Interviewer: The target is a regulatory LuxR family protein from Nocardia, possibly a single domain of it.

Target sequence: MSVDSISLDRVDSQVLAQLCSGVKDETAAREMDVSVRTYRRYVARILRILNAKSRFQAGIKVAELGLVDIG

Starting nanobody, numbered sequentially like the target: QVQLQESGGGTVQPGGSLKLSCSAAPEIISRVNGMGWFRQAPGQEREFVAGILLHFGKTYYADSVKGRFTISRDNAMNAVYLQMNSVKAEDTAVYYCAASSRLGPLISEEVYDYWGQGTQVTVSS

A model of the two together, with the target as the first chain:
Amino acid sequence: MSVDSISLDRVDSQVLAQLCSGVKDETAAREMDVSVRTYRRYVARILRILNAKSRFQAGIKVAELGLVDIG
Amino acid sequence: QVQLQESGGGTVQPGGSLKLSCSAAPEIISRVNGMGWFRQAPGQEREFVAGILLHFGKTYYADSVKGRFTISRDNAMNAVYLQMNSVKAEDTAVYYCAASSRLGPLISEEVYDYWGQGTQVTVSS
Repeated sequence: MSVDSISLDRVDSQVLAQLCSGVKDETAAREMDVSVRTYRRYVARILRILNAKSRFQAGIKVAELGLVDIG
Repeated sequence: QVQLQESGGGTVQPGGSLKLSCSAAPEIISRVNGMGWFRQAPGQEREFVAGILLHFGKTYYADSVKGRFTISRDNAMNAVYLQMNSVKAEDTAVYYCAASSRLGPLISEEVYDYWGQGTQVTVSS
């Protein structure tokens, strides 16, 4: 694979996994025991770390990293 | 203080089963994104066995164990298990638990930051 790995803390990894699961922000926030506003702040941080302009681009980066099976 | 604690090692007959466990200490959990197992037989280099990305759930297996070994994680994502089925003499080794702060492929030793002390698995006829 062309992209090997990235170093994230566990909270950021959990946020990224939640985004890729397709759940609504409210559900993800509840599962992480944080407010929706806090969850969205974490999403913004993850987008900056990934140099992604949108959640869609973040999903593309996740696929490039091989973190999910595309088939 | 012990950062990774393996358990479950022992002696098993060929064709038998054994389950290994590994738990990560609280002080490293926030940095752990993946966990896996390596093994080293006498006179051999340590080799990858299996790995799992804790939040994504993706698994990796060495070809030599595919279909026989299964890696899984606990609900709290602080521990992993290696179910060893249909064991063979060549599975005899010290099995090491390892943990990685990286999010990506888990098949190389270089991505793992934490290592357990190892647990002996002996397959004897």

Designer: All structures and binding changes here are computed predictions, not measurements.

Interviewer: The first variant combines H55Q in CDR2 with G104T in CDR3. His55 hydrogen-bonds to target Arg10 and rests against it and Gln14, while Gly104 only grazes the target. Is binding preserved, improved, or reduced?

Designer: Improved, the prediction says, so this becomes the current lead. Gln55 gives up Arg10 and lies against target Ser13 and Gln14, while Thr104 stays peripheral. Binder Tyr60 and Ser101 gain hydrogen bonds, and Lys58 loses one. The loops may settle better, but neither substitution can be credited alone.

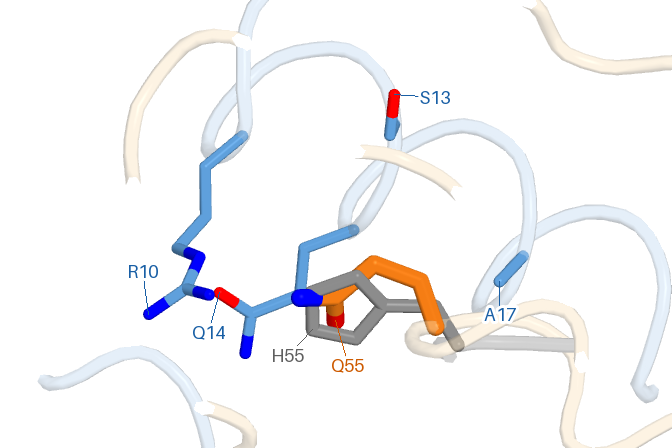
H55Q near target Arg10, Ser13, Gln14 and Ala17, with the old side chain gray, the new one orange and target residues blue. Here and below, any dashes link polar atoms that lie close in one sampled model; the text goes by what most predictions agree on, which may be fewer bonds.

Interviewer: In CDR2, Leu53 sits against target Leu67, and Leu54 brushes Arg10. What happens if we go with L53S and L54M?

Designer: Predicted binding gets weaker. Neither new residue keeps a steady contact. Serine is probably too short and polar to cover Leu67, though Met54 may share the blame.

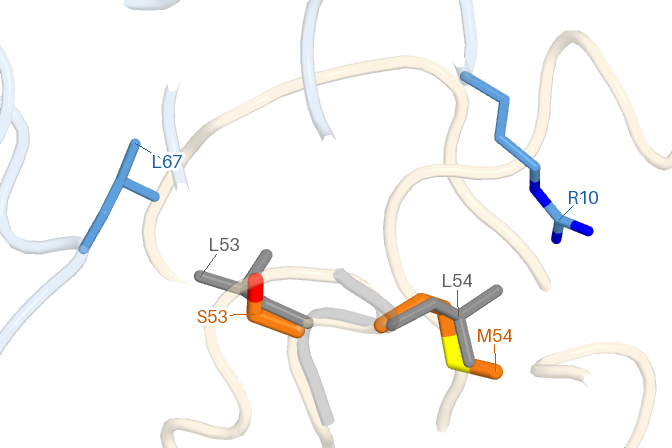
L53S and L54M with target Arg10 and Leu67.

Interviewer: Ser30 in CDR1 makes a backbone-to-backbone hydrogen bond with target Arg10, and Tyr60 in CDR2 bonds to the backbone of target Gly66. Describe the consequence of S30D with Y60F.

Designer: Improvement, as modelled, and both carry forward. Asp30 keeps the backbone bond. Phe60, lacking the hydroxyl, loses its bond, while binder Lys58 regains one to Gly66. A negative charge near Arg10 might help, but no salt bridge appears and the cause is unsettled.

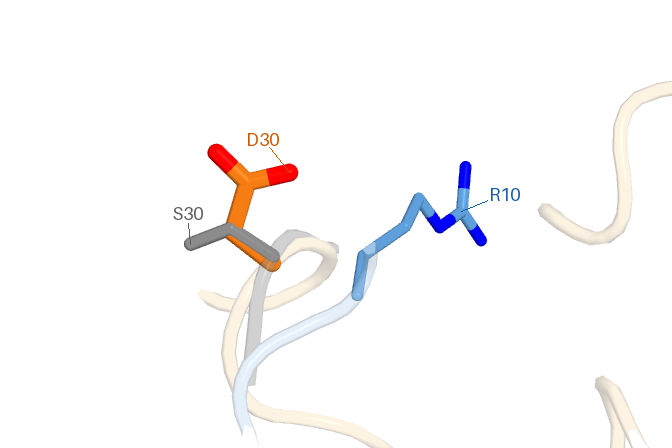
S30D beside target Arg10.

Interviewer: Ser101 in CDR3 has a backbone hydrogen bond with target Ser7. Does binding rise after S101N?

Designer: No, it is predicted to stay about flat, so the current lead keeps serine. Asn101 makes the same bond, which plausibly depends little on the side chain.

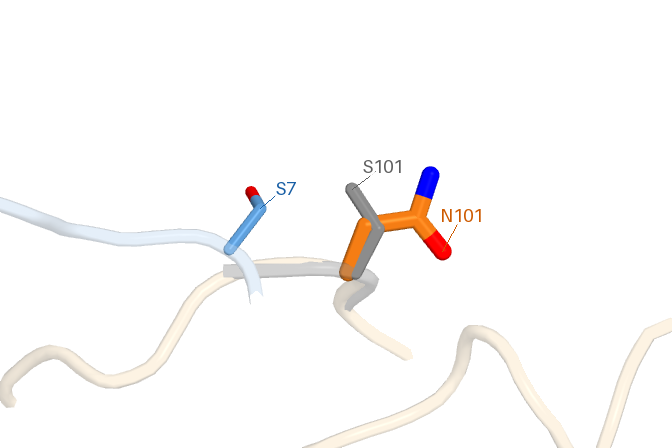
S101N beside target Ser7.

Interviewer: Lys58 in CDR2 bonds to the target's Gly66 backbone, lies along Leu67, Val68 and Asp69, and forms a salt bridge with Asp69. Does K58Y preserve, improve, or reduce binding?

Designer: It sharply reduces predicted binding, and no reliable bound arrangement emerges. Tyrosine removes the positive charge and puts a rigid ring where a flexible chain follows the target's loop, and either could matter.

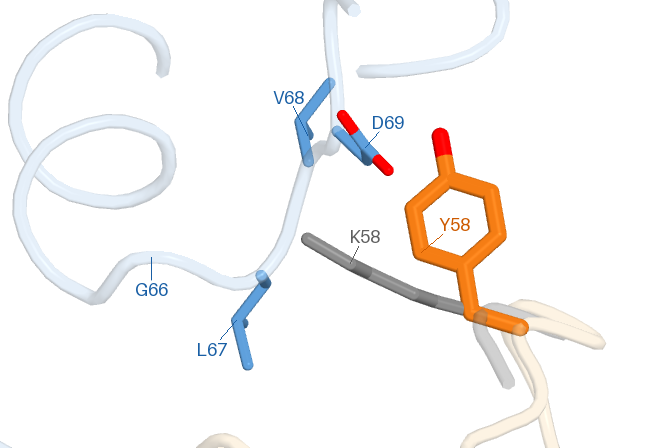
K58Y with target Gly66, Leu67, Val68 and Asp69.

Interviewer: Ile29 in CDR1 leans on target Arg10. Leu103 in CDR3 pairs its backbone with target Ile6 and nestles against Ile6, Leu8 and Leu67. What happens with I29F and L103A?

Designer: Binding is expected to weaken. Phe29 adds a backbone bond to Arg10, but Ala103 keeps only the backbone pairing and Leu67. Binder Phe56 also loses target Cys20 and Val62, and Ser101 loses its bond. I suspect alanine underfills the hydrophobic patch, although it isn't tested alone.

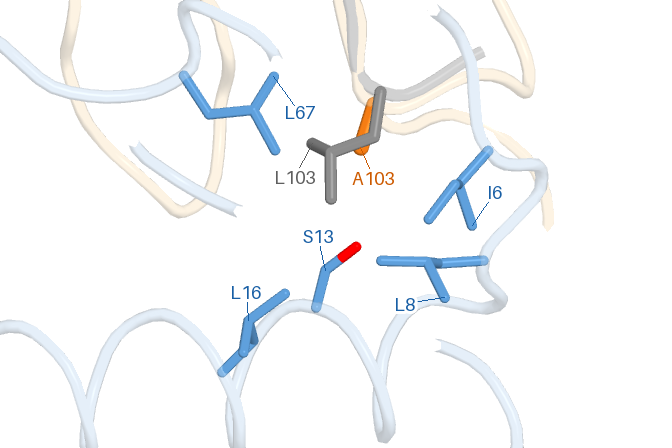
L103A among target Ile6, Leu8, Ser13, Leu16 and Leu67.

Interviewer: Back to binder Leu53, which touches target Leu67. What does L53M do?

Designer: Decline, by prediction. Met53 still reaches Leu67, and binder Pro105 slips off target Gly66. The contacts explain little, but leucine's branched shape may fit better than a flexible chain.

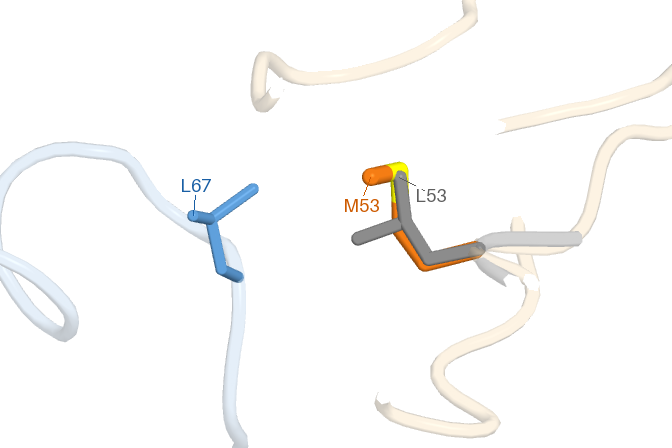
L53M beside target Leu67.

Interviewer: Asp30 holds its backbone bond to target Arg10. Phe56 in CDR2 sits among target Leu16, Ala17, Cys20, Val62, Leu67 and Val68. Does binding rise after D30E and F56W?

Designer: No, predicted binding falls steeply, leaving no trustworthy complex. Tryptophan may be too bulky for that hydrophobic pocket, though a contribution from Glu30 can't be excluded.

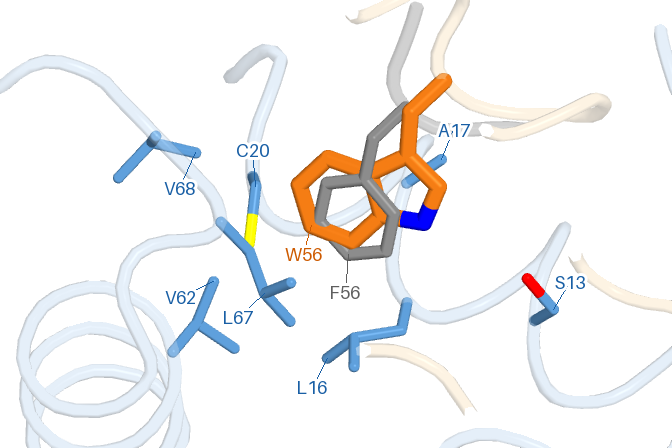
F56W with target Ser13, Leu16, Ala17, Cys20, Val62, Leu67 and Val68.

Interviewer: Binder Lys58 still runs along the target from Gly66 to Asp69, its salt-bridge partner. Is binding preserved, improved, or reduced following K58R?

Designer: Improved in the prediction, making this the current lead. Arg58 bonds to the backbones of both Gly66 and Val68. It still touches Asp69, though without the salt bridge. The likely advantage is its guanidinium group, which can donate hydrogen bonds to several carbonyls at once.

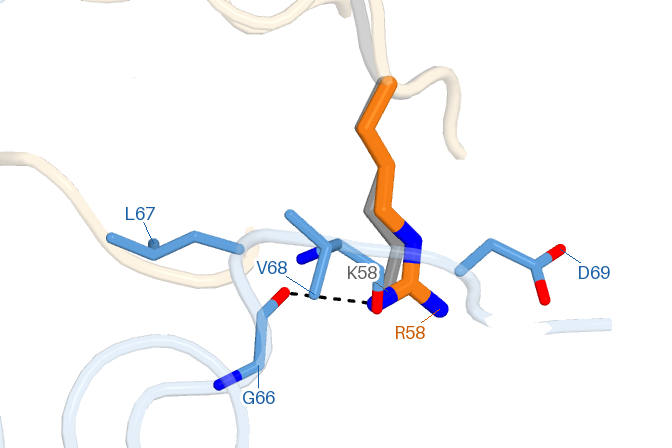
K58R with target Gly66, Leu67, Val68 and Asp69.

Interviewer: With Arg58 in place, binder Ser101 retains its backbone bond to target Ser7. What happens if we go with S101N now?

Designer: Nothing really; predicted binding is roughly unchanged, and serine stays. The bond persists, again suggesting that either small polar residue serves.

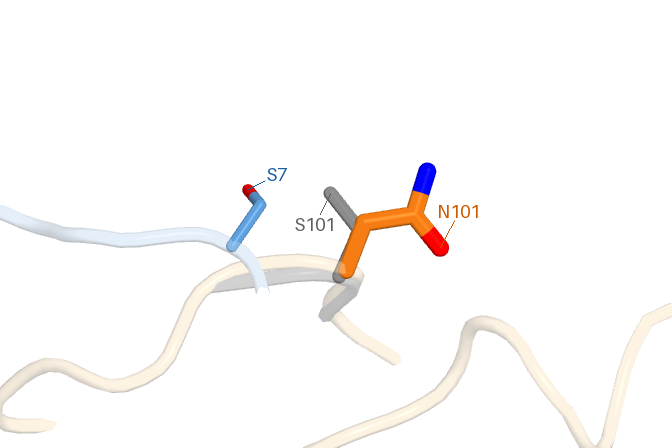
S101N next to target Ser7.

Interviewer: In CDR3, Leu103 contacts target Ile6, Leu8 and Leu67, while Val111 has no stable contact. What is your word for L103V with V111L?

Designer: Decline, and a large one in the prediction. Val103 keeps the backbone pairing but no longer nestles against Ile6, and Leu111 makes no lasting contact. Binder Phe56 loses target Val62, and Ser101 loses its bond. Valine's shorter reach is the likelier cause, though Leu111 could affect the loop's shape.

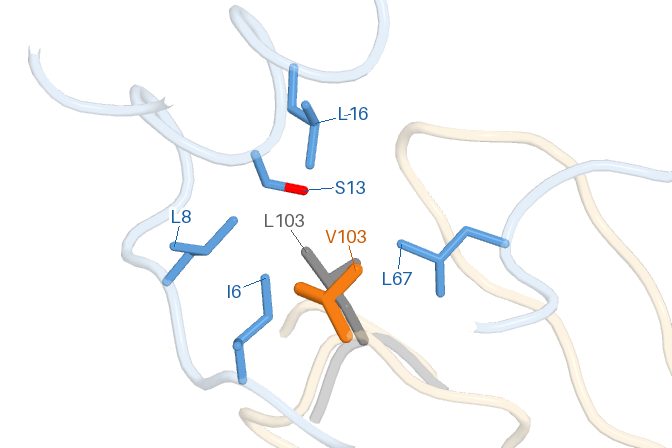
L103V among target Ile6, Leu8, Ser13, Leu16 and Leu67.

Interviewer: Binder Phe56 occupies the pocket by target Leu16 and Val62, and Leu103 covers Ile6 and Leu8, with both touching Leu67. Does binding rise after F56Y and L103I?

Designer: No, it falls a long way, with no dependable pose predicted. Tyrosine would bring a hydroxyl into nonpolar surroundings, and isoleucine branches closer to the backbone than leucine. Either could spoil a close fit.

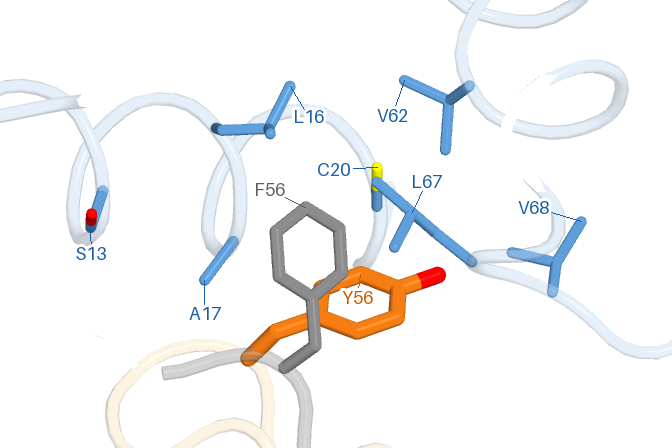
F56Y with target Ser13, Leu16, Ala17, Cys20, Val62, Leu67 and Val68.

Interviewer: In CDR3, Ser101 bonds to target Ser7, and Pro105 rests on target Gly66. Do S101N and P105R together preserve, improve, or reduce binding?

Designer: They improve predicted binding, and both enter the current lead. Asn101 keeps the bond, Arg105 only skims target Leu65 and Gly66, and binder Phe56 loses Val62. Since S101N alone changes little, P105R probably drives the gain, perhaps in concert with it. The contacts don't show why.

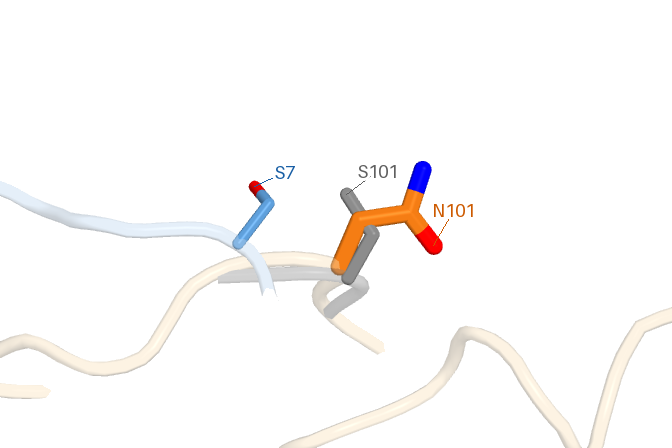
S101N alongside target Ser7.

Interviewer: Binder Phe56 now touches target Leu16, Ala17, Leu67 and Val68. What happens with F56N?

Designer: Predicted binding gets much weaker, and no convincing complex forms. A small polar amide presumably can't replace the ring against those hydrophobic residues. This time the loss traces to position 56 alone.

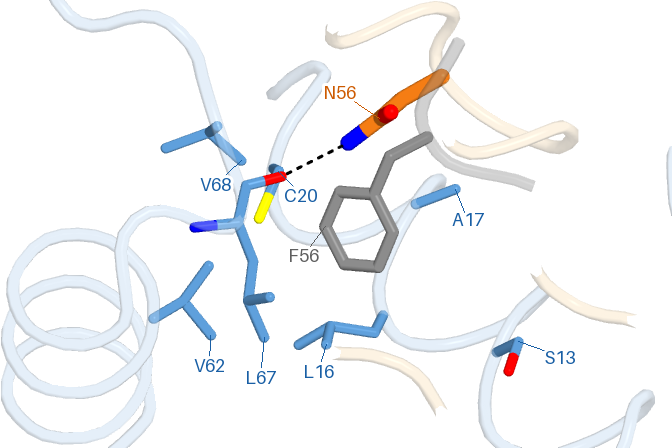
F56N with target Ser13, Leu16, Ala17, Cys20, Val62, Leu67 and Val68.

Interviewer: Asn33 in CDR1 hydrogen-bonds to target Ser13 and the Leu8 backbone. Arg58 bonds to the target's Gly66 and Val68 backbones. How would you sum up N33I with R58E?

Designer: A predicted decline. Ile33 touches Leu8, Asp9 and Ser13 without those hydrogen bonds, and Glu58 merely brushes Leu67. Binder Ile29 and Val32 gain backbone bonds to Arg10, but Phe56 trades Leu67 for Cys20 and Asn101 loses its bond. Glutamate can't donate to carbonyls and may be repelled by Asp69, so both substitutions could contribute.

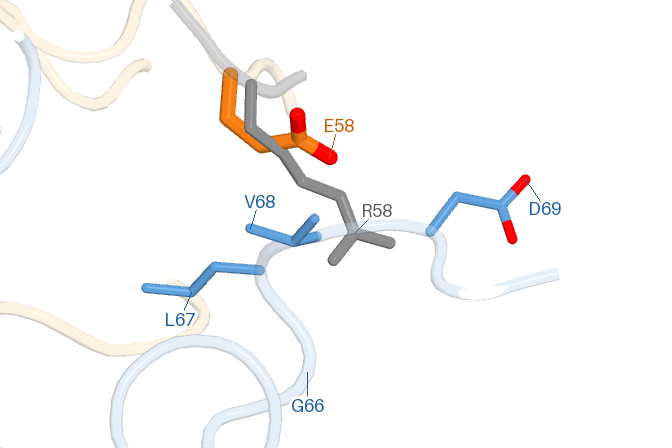
R58E with target Gly66, Leu67, Val68 and Asp69.

Interviewer: Binder Asn33 bonds to target Leu8 and Ser13, and Leu103 lies against Ile6, Leu8 and Leu67. Does binding rise after N33R and L103N?

Designer: No, it is computed to fall heavily, without a credible bound structure. Arginine may crowd the space that suits asparagine, while Asn103 puts a polar group on a hydrophobic patch. Their effects can't be separated.

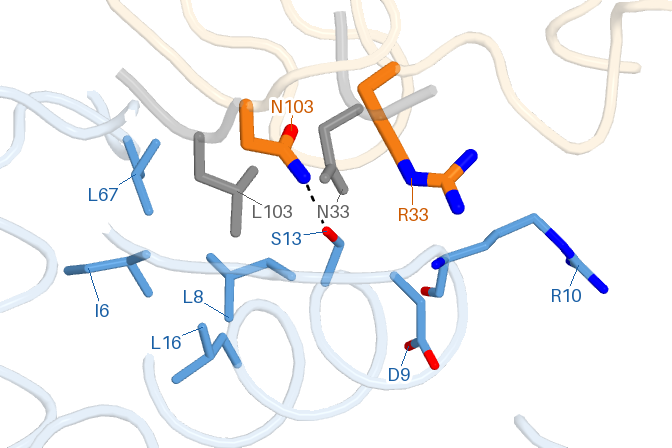
L103N and N33R with target Ile6, Leu8, Asp9, Arg10, Ser13, Leu16 and Leu67.

Interviewer: Which design comes out best overall?

Designer: The current lead, carrying S30D, H55Q, K58R, Y60F, S101N, G104T and P105R. Its predicted binding is far better than the starting nanobody's, and its interface is modelled with confidence.

Final sequence: QVQLQESGGGTVQPGGSLKLSCSAAPEIIDRVNGMGWFRQAPGQEREFVAGILLQFGRTFYADSVKGRFTISRDNAMNAVYLQMNSVKAEDTAVYYCAASNRLTRLISEEVYDYWGQGTQVTVSS

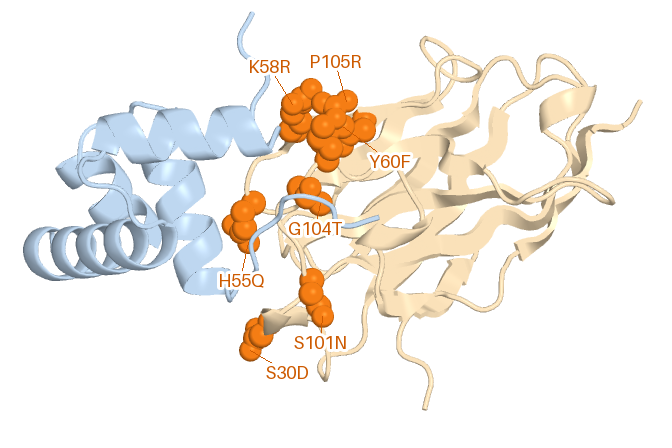
The whole final complex, with the target pale blue, the binder pale orange and side chains that differ from the start as orange spheres.

Interviewer: What does this target want from a binder?

Designer: The predictions favor closely fitted hydrophobic side chains around target Leu67. That means phenylalanine at binder position 56, reaching Leu16, Ala17 and Val68, leucine at 103, covering Ile6 and Leu8, and leucine at 53. Even similar replacements fare worse, though those at 103, and the larger rings at 56, appear only alongside other substitutions.

Around that core, they favor hydrogen bonds to the target's backbone. Arginine suits binder position 58, facing Gly66 and Val68, and asparagine appears to suit 33, facing Leu8 and Ser13. Target Arg10 is held by binder Ile29, the Asp30 backbone and framework residues 76 to 78. Position 101 accepts serine or asparagine, and the gains come largely from variants that change the rim, such as positions 30, 55, 60, 104 and 105.

The predictions argue against resizing the hydrophobic anchors, making them polar, or putting an aromatic or acidic side chain at position 58.